Side-chain edits in a nanobody directed at a Planococcus DUF4375 protein

The nanobody covers a largely helical surface of a DUF4375 domain-containing protein from Planococcus, together with a short connecting loop. Structures and outcomes are all computed, so each reported effect is a prediction and none is a measurement.

Target sequence: MTADDIWNAMVDLISGMDYPTGDAVKDEAFLLFQFHSAMEGGGHESFLNLFEEDIEKVGPSTFFHGLIQSLIRIGGAAYAEIEKKYGLPLWQGYKALEEGGLEEEAFYVLIEKADKKYTALDPQMDRLLKTYFEELYGKRGSS

Starting nanobody sequence: DVQLVESGGGLVQPGGSLRLSCAASESISEDDITAWYRQGPGEQRELVAVIFILDLIVYADSVKGRFTISRDNAKNMVYLLMSNLRPEDTAVYYCNRGANGPWGQGTQVTVSS

Here is the predicted structure of the unmutated complex.
């Protein structure tokens, strides 16, 4: 199997998932894939929109801690540092804007800062995820 | 409801400095955003600076490099240190905490030669 074949297989698996599944491995793969996809499409605002309900259910501190640890595990320490600095403030701004407590302008300045730091690391996330999926798929096939 | 009281305003000359204070009547939640706004004569209120959780800070372009927002949670205080003041900084300055409170009376800052 090529790296592209493994990538496409993981995309198909994730597209069919009813997240959260309760399987820690599948849920991590889903989160990392959807994080990357959302960041490519619309940055941190897109990611917050996508995971708003899950963040509310789990709690923002717990959720972002999990994302940060997952990013570290795949070798994405630089990405983890972005989310460590910006994750909770971005959630705070997102909810405050929704509730009428903050001017839209201030939230989008914060979004722009975080998104610029993320894109400055391009294309490292794509490579990290391909390697992660290759290892994950190979281990599942062996086990 | 948390009441916020602004203080520290006054008359200063161009190039001068002032420190504004935002005092809360009750304990401040770390989850609350604190922002400074200002409203000049005949103008709409505009954002000056915001401090988020984890002390992440955003400034309006017009004050960047001249103003510093800070917070002391133990004293229930947020500050705005204004340096190199200009006549266009003349305004009533207000602090607000997200969705948790109404606007206070503000504190007047007048920069005049």

Numbering runs sequentially along each chain and follows no antibody scheme. At the start, the binder's CDR2 lies across a mostly nonpolar patch formed by target Tyr86, Leu88, Pro89, Leu102, Val109 and Leu110. CDR1 meets target Gln92, framework Tyr37 rests against target Glu103, and CDR3 sits beside target Gly101. Each step edits the best design so far, called the working design, and is compared with it.

Step 1. Leu54Phe + Gly98Asn changes a CDR2 leucine lying against target Pro89 and a CDR3 glycine that only grazes target Gly101. Predicted binding after these edits is far weaker, and they are dropped. The variant has no reliable pose from which to read contacts. A bulky ring may fit poorly at position 54, but the two edits are not separated here.

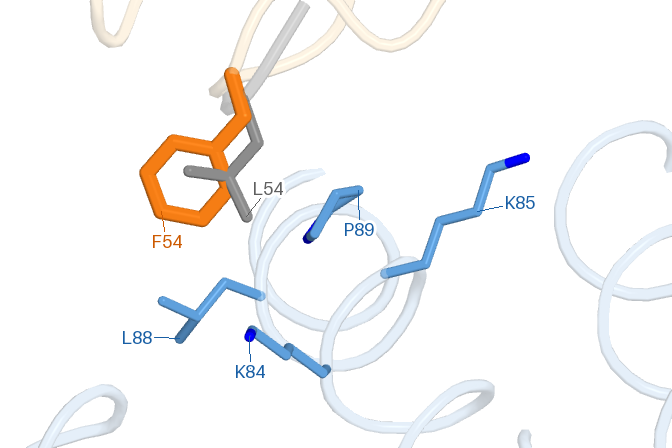
Leu54Phe near target Lys84, Lys85, Leu88 and Pro89, with the old side chain in gray, the new one in orange and target residues in blue. These views use one predicted model apiece and draw its polar contacts as dashes; some don't hold up in repeat predictions, and the text doesn't count them.

Step 2. Ile33Thr replaces a CDR1 side chain that rests on target Gln92. The edit seems to diminish predicted affinity sharply and is discarded. Again the binder cannot be placed with confidence. Threonine keeps the branched shape of isoleucine but is smaller and polar, which suggests that this site needs hydrocarbon bulk.

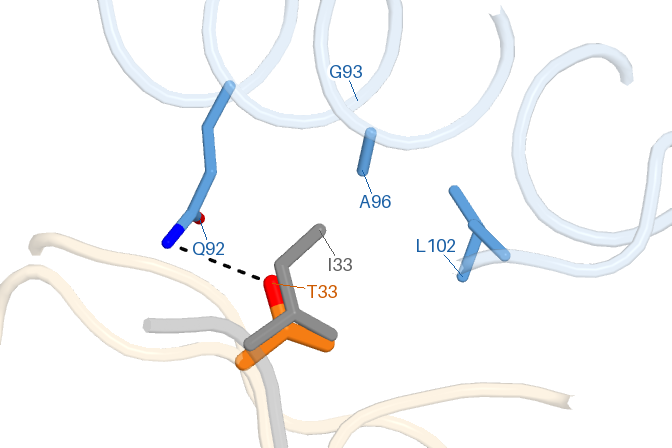
Ile33Thr near target Gln92, Gly93, Ala96 and Leu102.

Step 3. Ala99Lys lengthens a CDR3 residue that scarcely reaches target Gly101. With it in place, the binder is expected to bind better, and the variant becomes the working design. Lys99 packs against Gly101 and the two backbones form a hydrogen bond, while binder Val50 eases away from target Leu102. The gain probably comes from seating CDR3 against the target loop, where glycine leaves the main chain accessible.

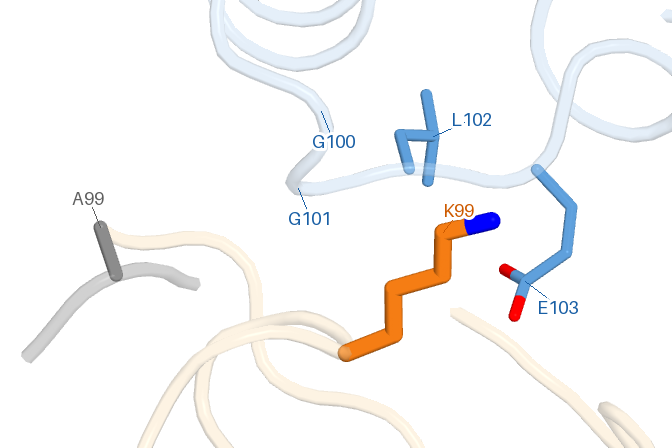
Ala99Lys beside target Gly100, Gly101, Leu102 and Glu103, with the old binder superimposed on the new pose.

Step 4. Ile53Tyr + Leu54Met alters neighboring CDR2 residues. Ile53 contacts target Leu88, Pro89 and Gln92, with a backbone hydrogen bond to the last, and Leu54 contacts Pro89. Modelled binding after the pair is weaker, so neither is kept. Tyr53 retains Leu88 and the hydrogen bond, while Met54 merely brushes target Lys84 and Lys85. Both positions give up Pro89, which likely outweighs the return of binder Val50 to target Leu102.

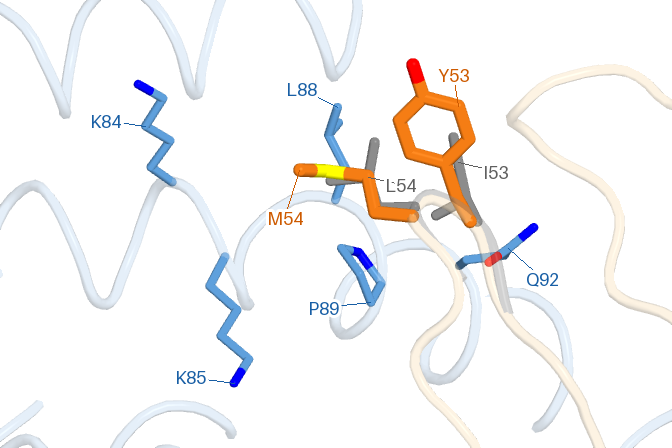
Ile53Tyr + Leu54Met near target Lys84, Lys85, Leu88, Pro89 and Gln92.

Step 5. Val50Thr + Val58His replaces two CDR2 valines, the first lightly touching target Leu102 and Ala106, the second packed against target Ala106 and Val109. The pair seems to lower predicted affinity and is set aside. Thr50 remains peripheral, and His58 keeps Val109 but loses Ala106. That lost packing, or added polarity beside a nonpolar surface, could account for the decline.

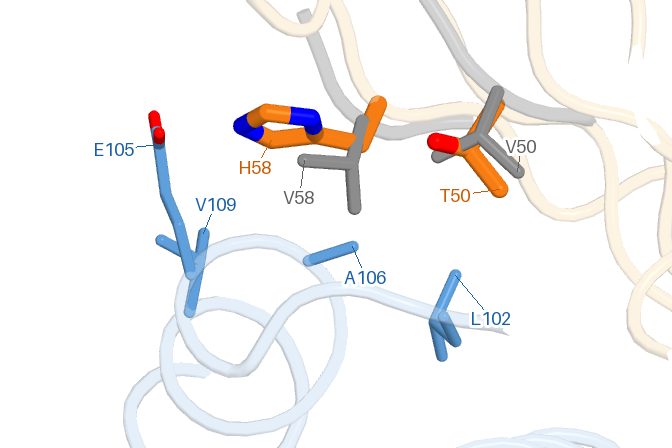
Val50Thr + Val58His near target Leu102, Glu105, Ala106 and Val109.

Step 6. Ile57Thr changes a CDR2 residue whose only contact is a backbone hydrogen bond to target Lys113. With threonine here, the binder is predicted to bind better, and the edit is carried forward. The bond persists, binder Asp32 gains a backbone hydrogen bond to target Gln92, and binder Val50 settles onto target Leu102. The new side chain makes no contact with the target, so the benefit is presumably indirect.

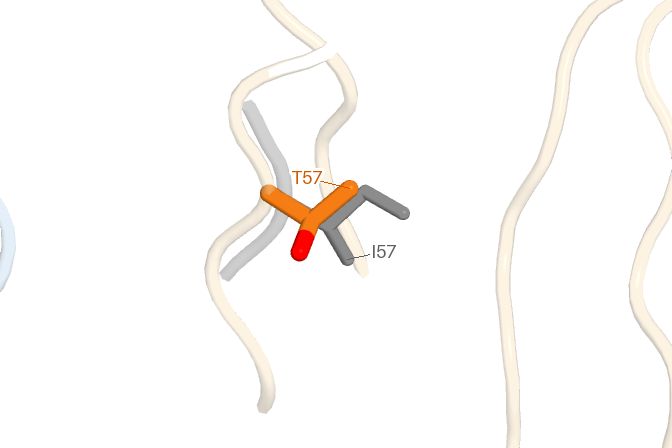
Ile57Thr, with no target residue close enough to be drawn.

Step 7. Leu54Trp puts the largest side chain in place of the leucine on target Pro89. Computed binding after this edit is much weaker, and leucine stays. Trp54 touches target Leu88 as well as Pro89, and binder Asn100 gains a hydrogen bond to the backbone of target Gly100, but binder Phe52 comes off Pro89. The large ring may disturb how the rest of CDR2 sits, in keeping with the phenylalanine variant of step 1.

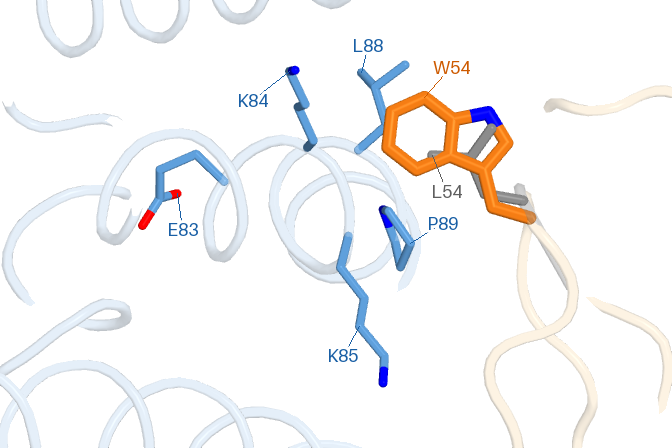
Leu54Trp near target Glu83, Lys84, Lys85, Leu88 and Pro89.

Step 8. Asp31Glu + Gly98Asn extends a CDR1 residue whose backbone bonds to target Gln92 and revisits the glycine near target Gly101. Together they seem to enhance predicted affinity, and both enter the working design. Their own contacts are unchanged. However, binder Lys99 forms a salt bridge with target Glu103, and binder Asn100 bonds to the backbone of target Gly100. These gains apparently outweigh lost hydrogen bonds from binder Asp32 to Gln92 and binder Tyr37 to Glu103. Neither edit can be credited alone, but the tolerance of Asn98 points to Phe54 as the likelier problem in step 1.

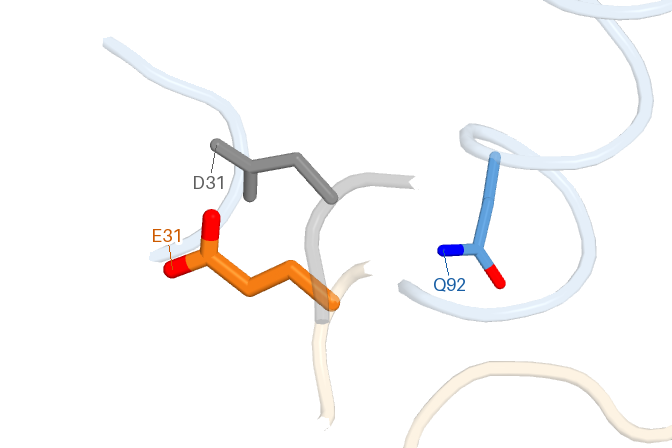
Asp31Glu beside target Gln92.

Step 9. Ile33Leu swaps in an isomer where the side chain now lies against target Gln92 and Leu102. With leucine in place, the binder is expected to bind about as well, and the working design keeps isoleucine. Leu33 preserves both contacts, and binder Leu54 picks up target Leu88. Size and nonpolar character appear to matter more here than the position of the branch.

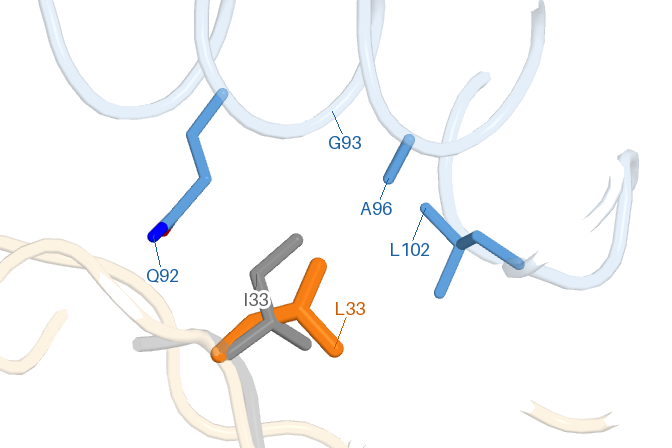
Ile33Leu near target Gln92, Gly93, Ala96 and Leu102.

Step 10. Glu31Gln + Ile33Glu removes a charge from the residue bonded to target Gln92 and adds one to the residue packed on Gln92 and target Leu102. Predicted binding after these edits is far weaker, and both are dropped. Gln31 keeps its backbone bond, but Glu33 only skims target Gln92, Ala96, Gly101 and Leu102. A carboxylate at this nonpolar site is the likelier cause, given the response to threonine in step 2.

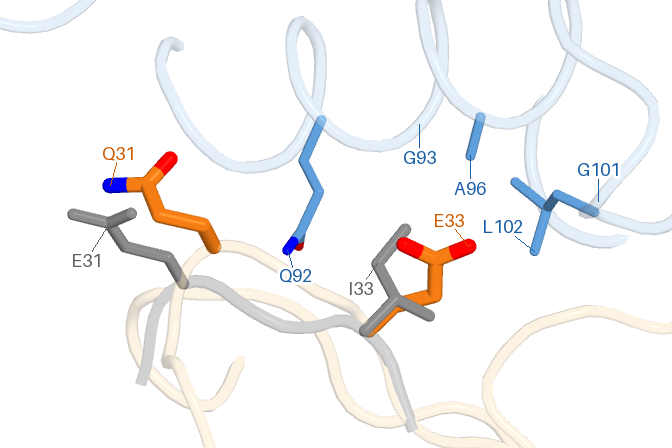
Glu31Gln + Ile33Glu near target Gln92, Gly93, Ala96, Gly101 and Leu102.

Step 11. Ile53Arg introduces a long, charged side chain where isoleucine meets target Leu88, Pro89 and Gln92. The edit seems to diminish modelled affinity and is not retained. Arg53 reaches target Ser61 with a hydrogen bond and keeps Leu88 and the backbone bond to Gln92. Like tyrosine, however, it stops packing on Pro89 and Gln92, and binder Lys99 also loses packing on target Glu103. The new polar contact probably cannot repay these losses.

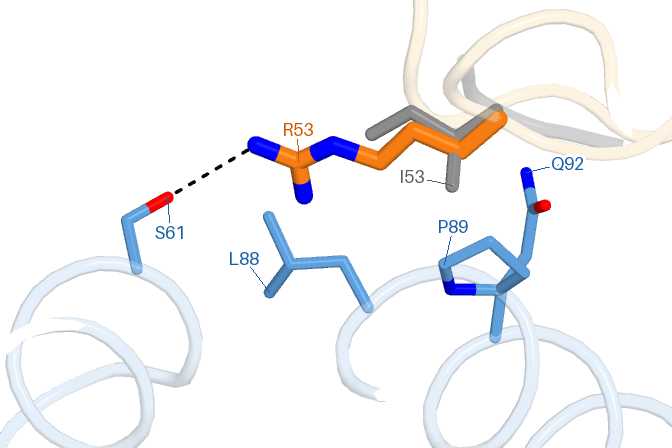
Ile53Arg near target Ser61, Leu88, Pro89 and Gln92.

Step 12. Ile53Thr + Val58Tyr shrinks the same isoleucine and enlarges the valine on target Ala106 and Val109. With both in place, the binder is predicted to bind about the same, so the working design stands. Thr53 keeps every contact of isoleucine, suggesting that a compact, branched shape suits this position. Tyr58 holds Ala106 and Val109 and adds packing and a hydrogen bond with target Glu105, while binder Thr57 loses its bond to target Lys113. Gains and losses may cancel.

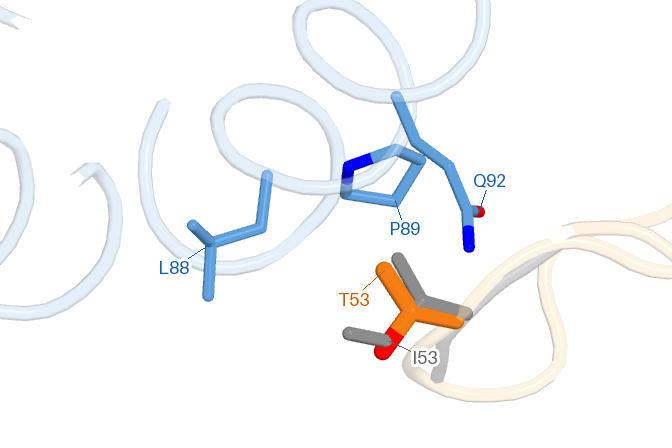
Ile53Thr near target Leu88, Pro89 and Gln92.

Step 13. Ile33Asn places a neutral amide at the site on target Gln92 and Leu102. Computed binding after the edit is weaker, and it is discarded. Asn33 makes only glancing contact with target Gln92, Ala96 and Leu102, although binder Glu30 gains a backbone bond to Gln92 and binder Leu54 reaches target Leu88. Taken with threonine and glutamate, this implies that polarity is unwelcome here even without charge.

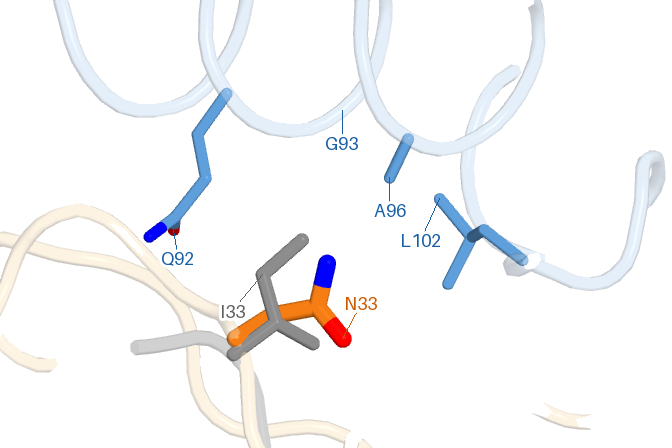
Ile33Asn near target Gln92, Gly93, Ala96 and Leu102.

Step 14. Leu56Phe + Asn98Ile changes the CDR2 leucine against target Lys85, Tyr86, Pro89 and Leu110, and the asparagine at the edge of target Gly101. The pair seems to reduce predicted affinity greatly and is rejected. Phe56 adds target Lys113 to its contacts, and Ile98 packs against Gly101 and target Leu102. Elsewhere, binder Ile33 leaves Leu102, binder Tyr37 leaves target Glu103, and binder Lys99 loses its backbone bond to Gly101. Added bulk at either position may displace these established contacts.

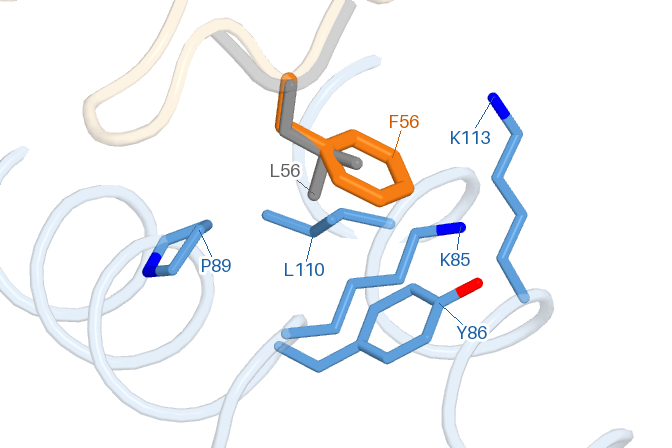
Leu56Phe near target Lys85, Tyr86, Pro89, Leu110 and Lys113.

Step 15. Phe52Arg replaces the CDR2 ring that rests on target Leu102 and Leu110. With arginine there, the binder is expected to bind far worse, and phenylalanine is kept. No dependable pose emerges. The likely reason is that the edit removes aromatic packing and puts a charge into the middle of the nonpolar patch.

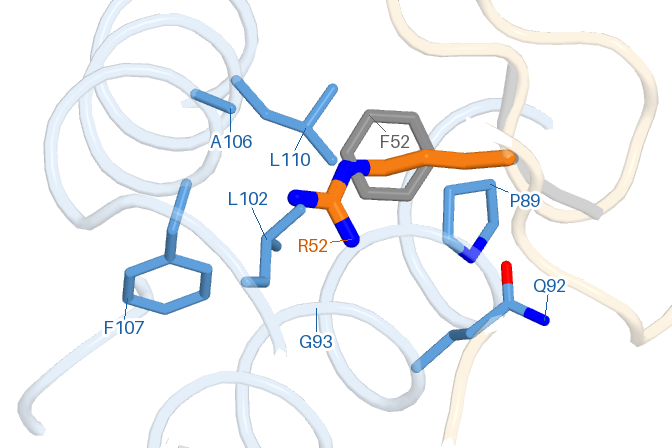
Phe52Arg near target Pro89, Gly93, Leu102 and Leu110, with the variant superimposed on the earlier design's pose.

Step 16. Asp32His + Leu56Val changes a CDR1 residue in marginal contact with target Gln92 and shortens the leucine on target Lys85, Tyr86, Pro89 and Leu110. Predicted binding after these edits is stronger, and both are adopted. His32 remains marginal, and Val56 gives up Leu110. Meanwhile, binder Leu47, Leu54 and Val58 gain packing on target Ala106, Leu88 and Leu110, respectively. A smaller residue at position 56 may let the surfaces close, although a contribution from His32 cannot be excluded.

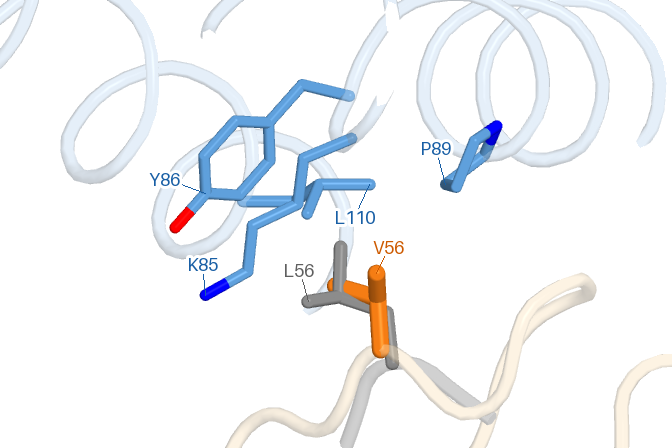
Leu56Val near target Lys85, Tyr86, Pro89 and Leu110.

The best design overall carries Asp31Glu + Asp32His + Leu56Val + Ile57Thr + Gly98Asn + Ala99Lys. It has a confidently modelled interface and is predicted to bind far better than the starting nanobody.

Final nanobody sequence: DVQLVESGGGLVQPGGSLRLSCAASESISEEHITAWYRQGPGEQRELVAVIFILDVTVYADSVKGRFTISRDNAKNMVYLLMSNLRPEDTAVYYCNRNKNGPWGQGTQVTVSS

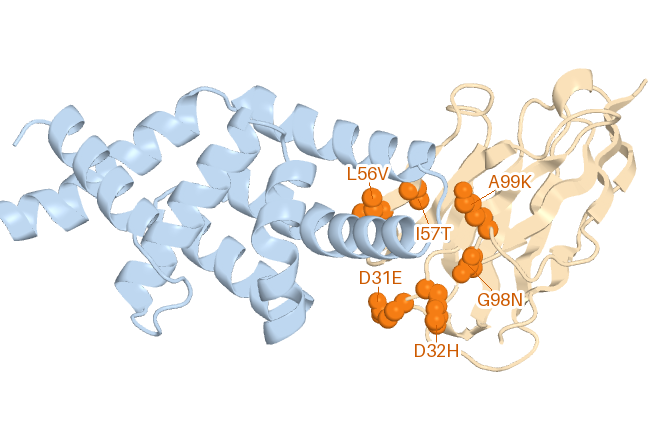
The whole final complex, with the target in pale blue, the binder in pale orange and side chains that differ from the start as orange spheres.

The predictions favor a closely fitted nonpolar core in CDR2. Binder Phe52 covers target Pro89, Gly93, Leu102 and Leu110. Around it, the preferred arrangement is a compact, branched residue at position 53 and leucine at 54, both on target Leu88 and Pro89, with valine at 56 and valine at 58, the latter on target Ala106, Val109 and Leu110. In CDR1, position 33 calls for isoleucine or leucine against target Gln92.

The favored polar contacts mostly involve backbone atoms, linking binder positions 31 and 53 to target Gln92, 57 to target Lys113, and 99 and 100 to target Gly101 and Gly100. Threonine suits position 57, and lysine at 99 can also pair with target Glu103.

The predictions argue against polar residues at binder position 33, arginine at 52, long side chains at 53, large rings at 54, and combined bulk at 56 and 98. Extra contacts at one position appear to be a poor trade when they loosen the surrounding fit.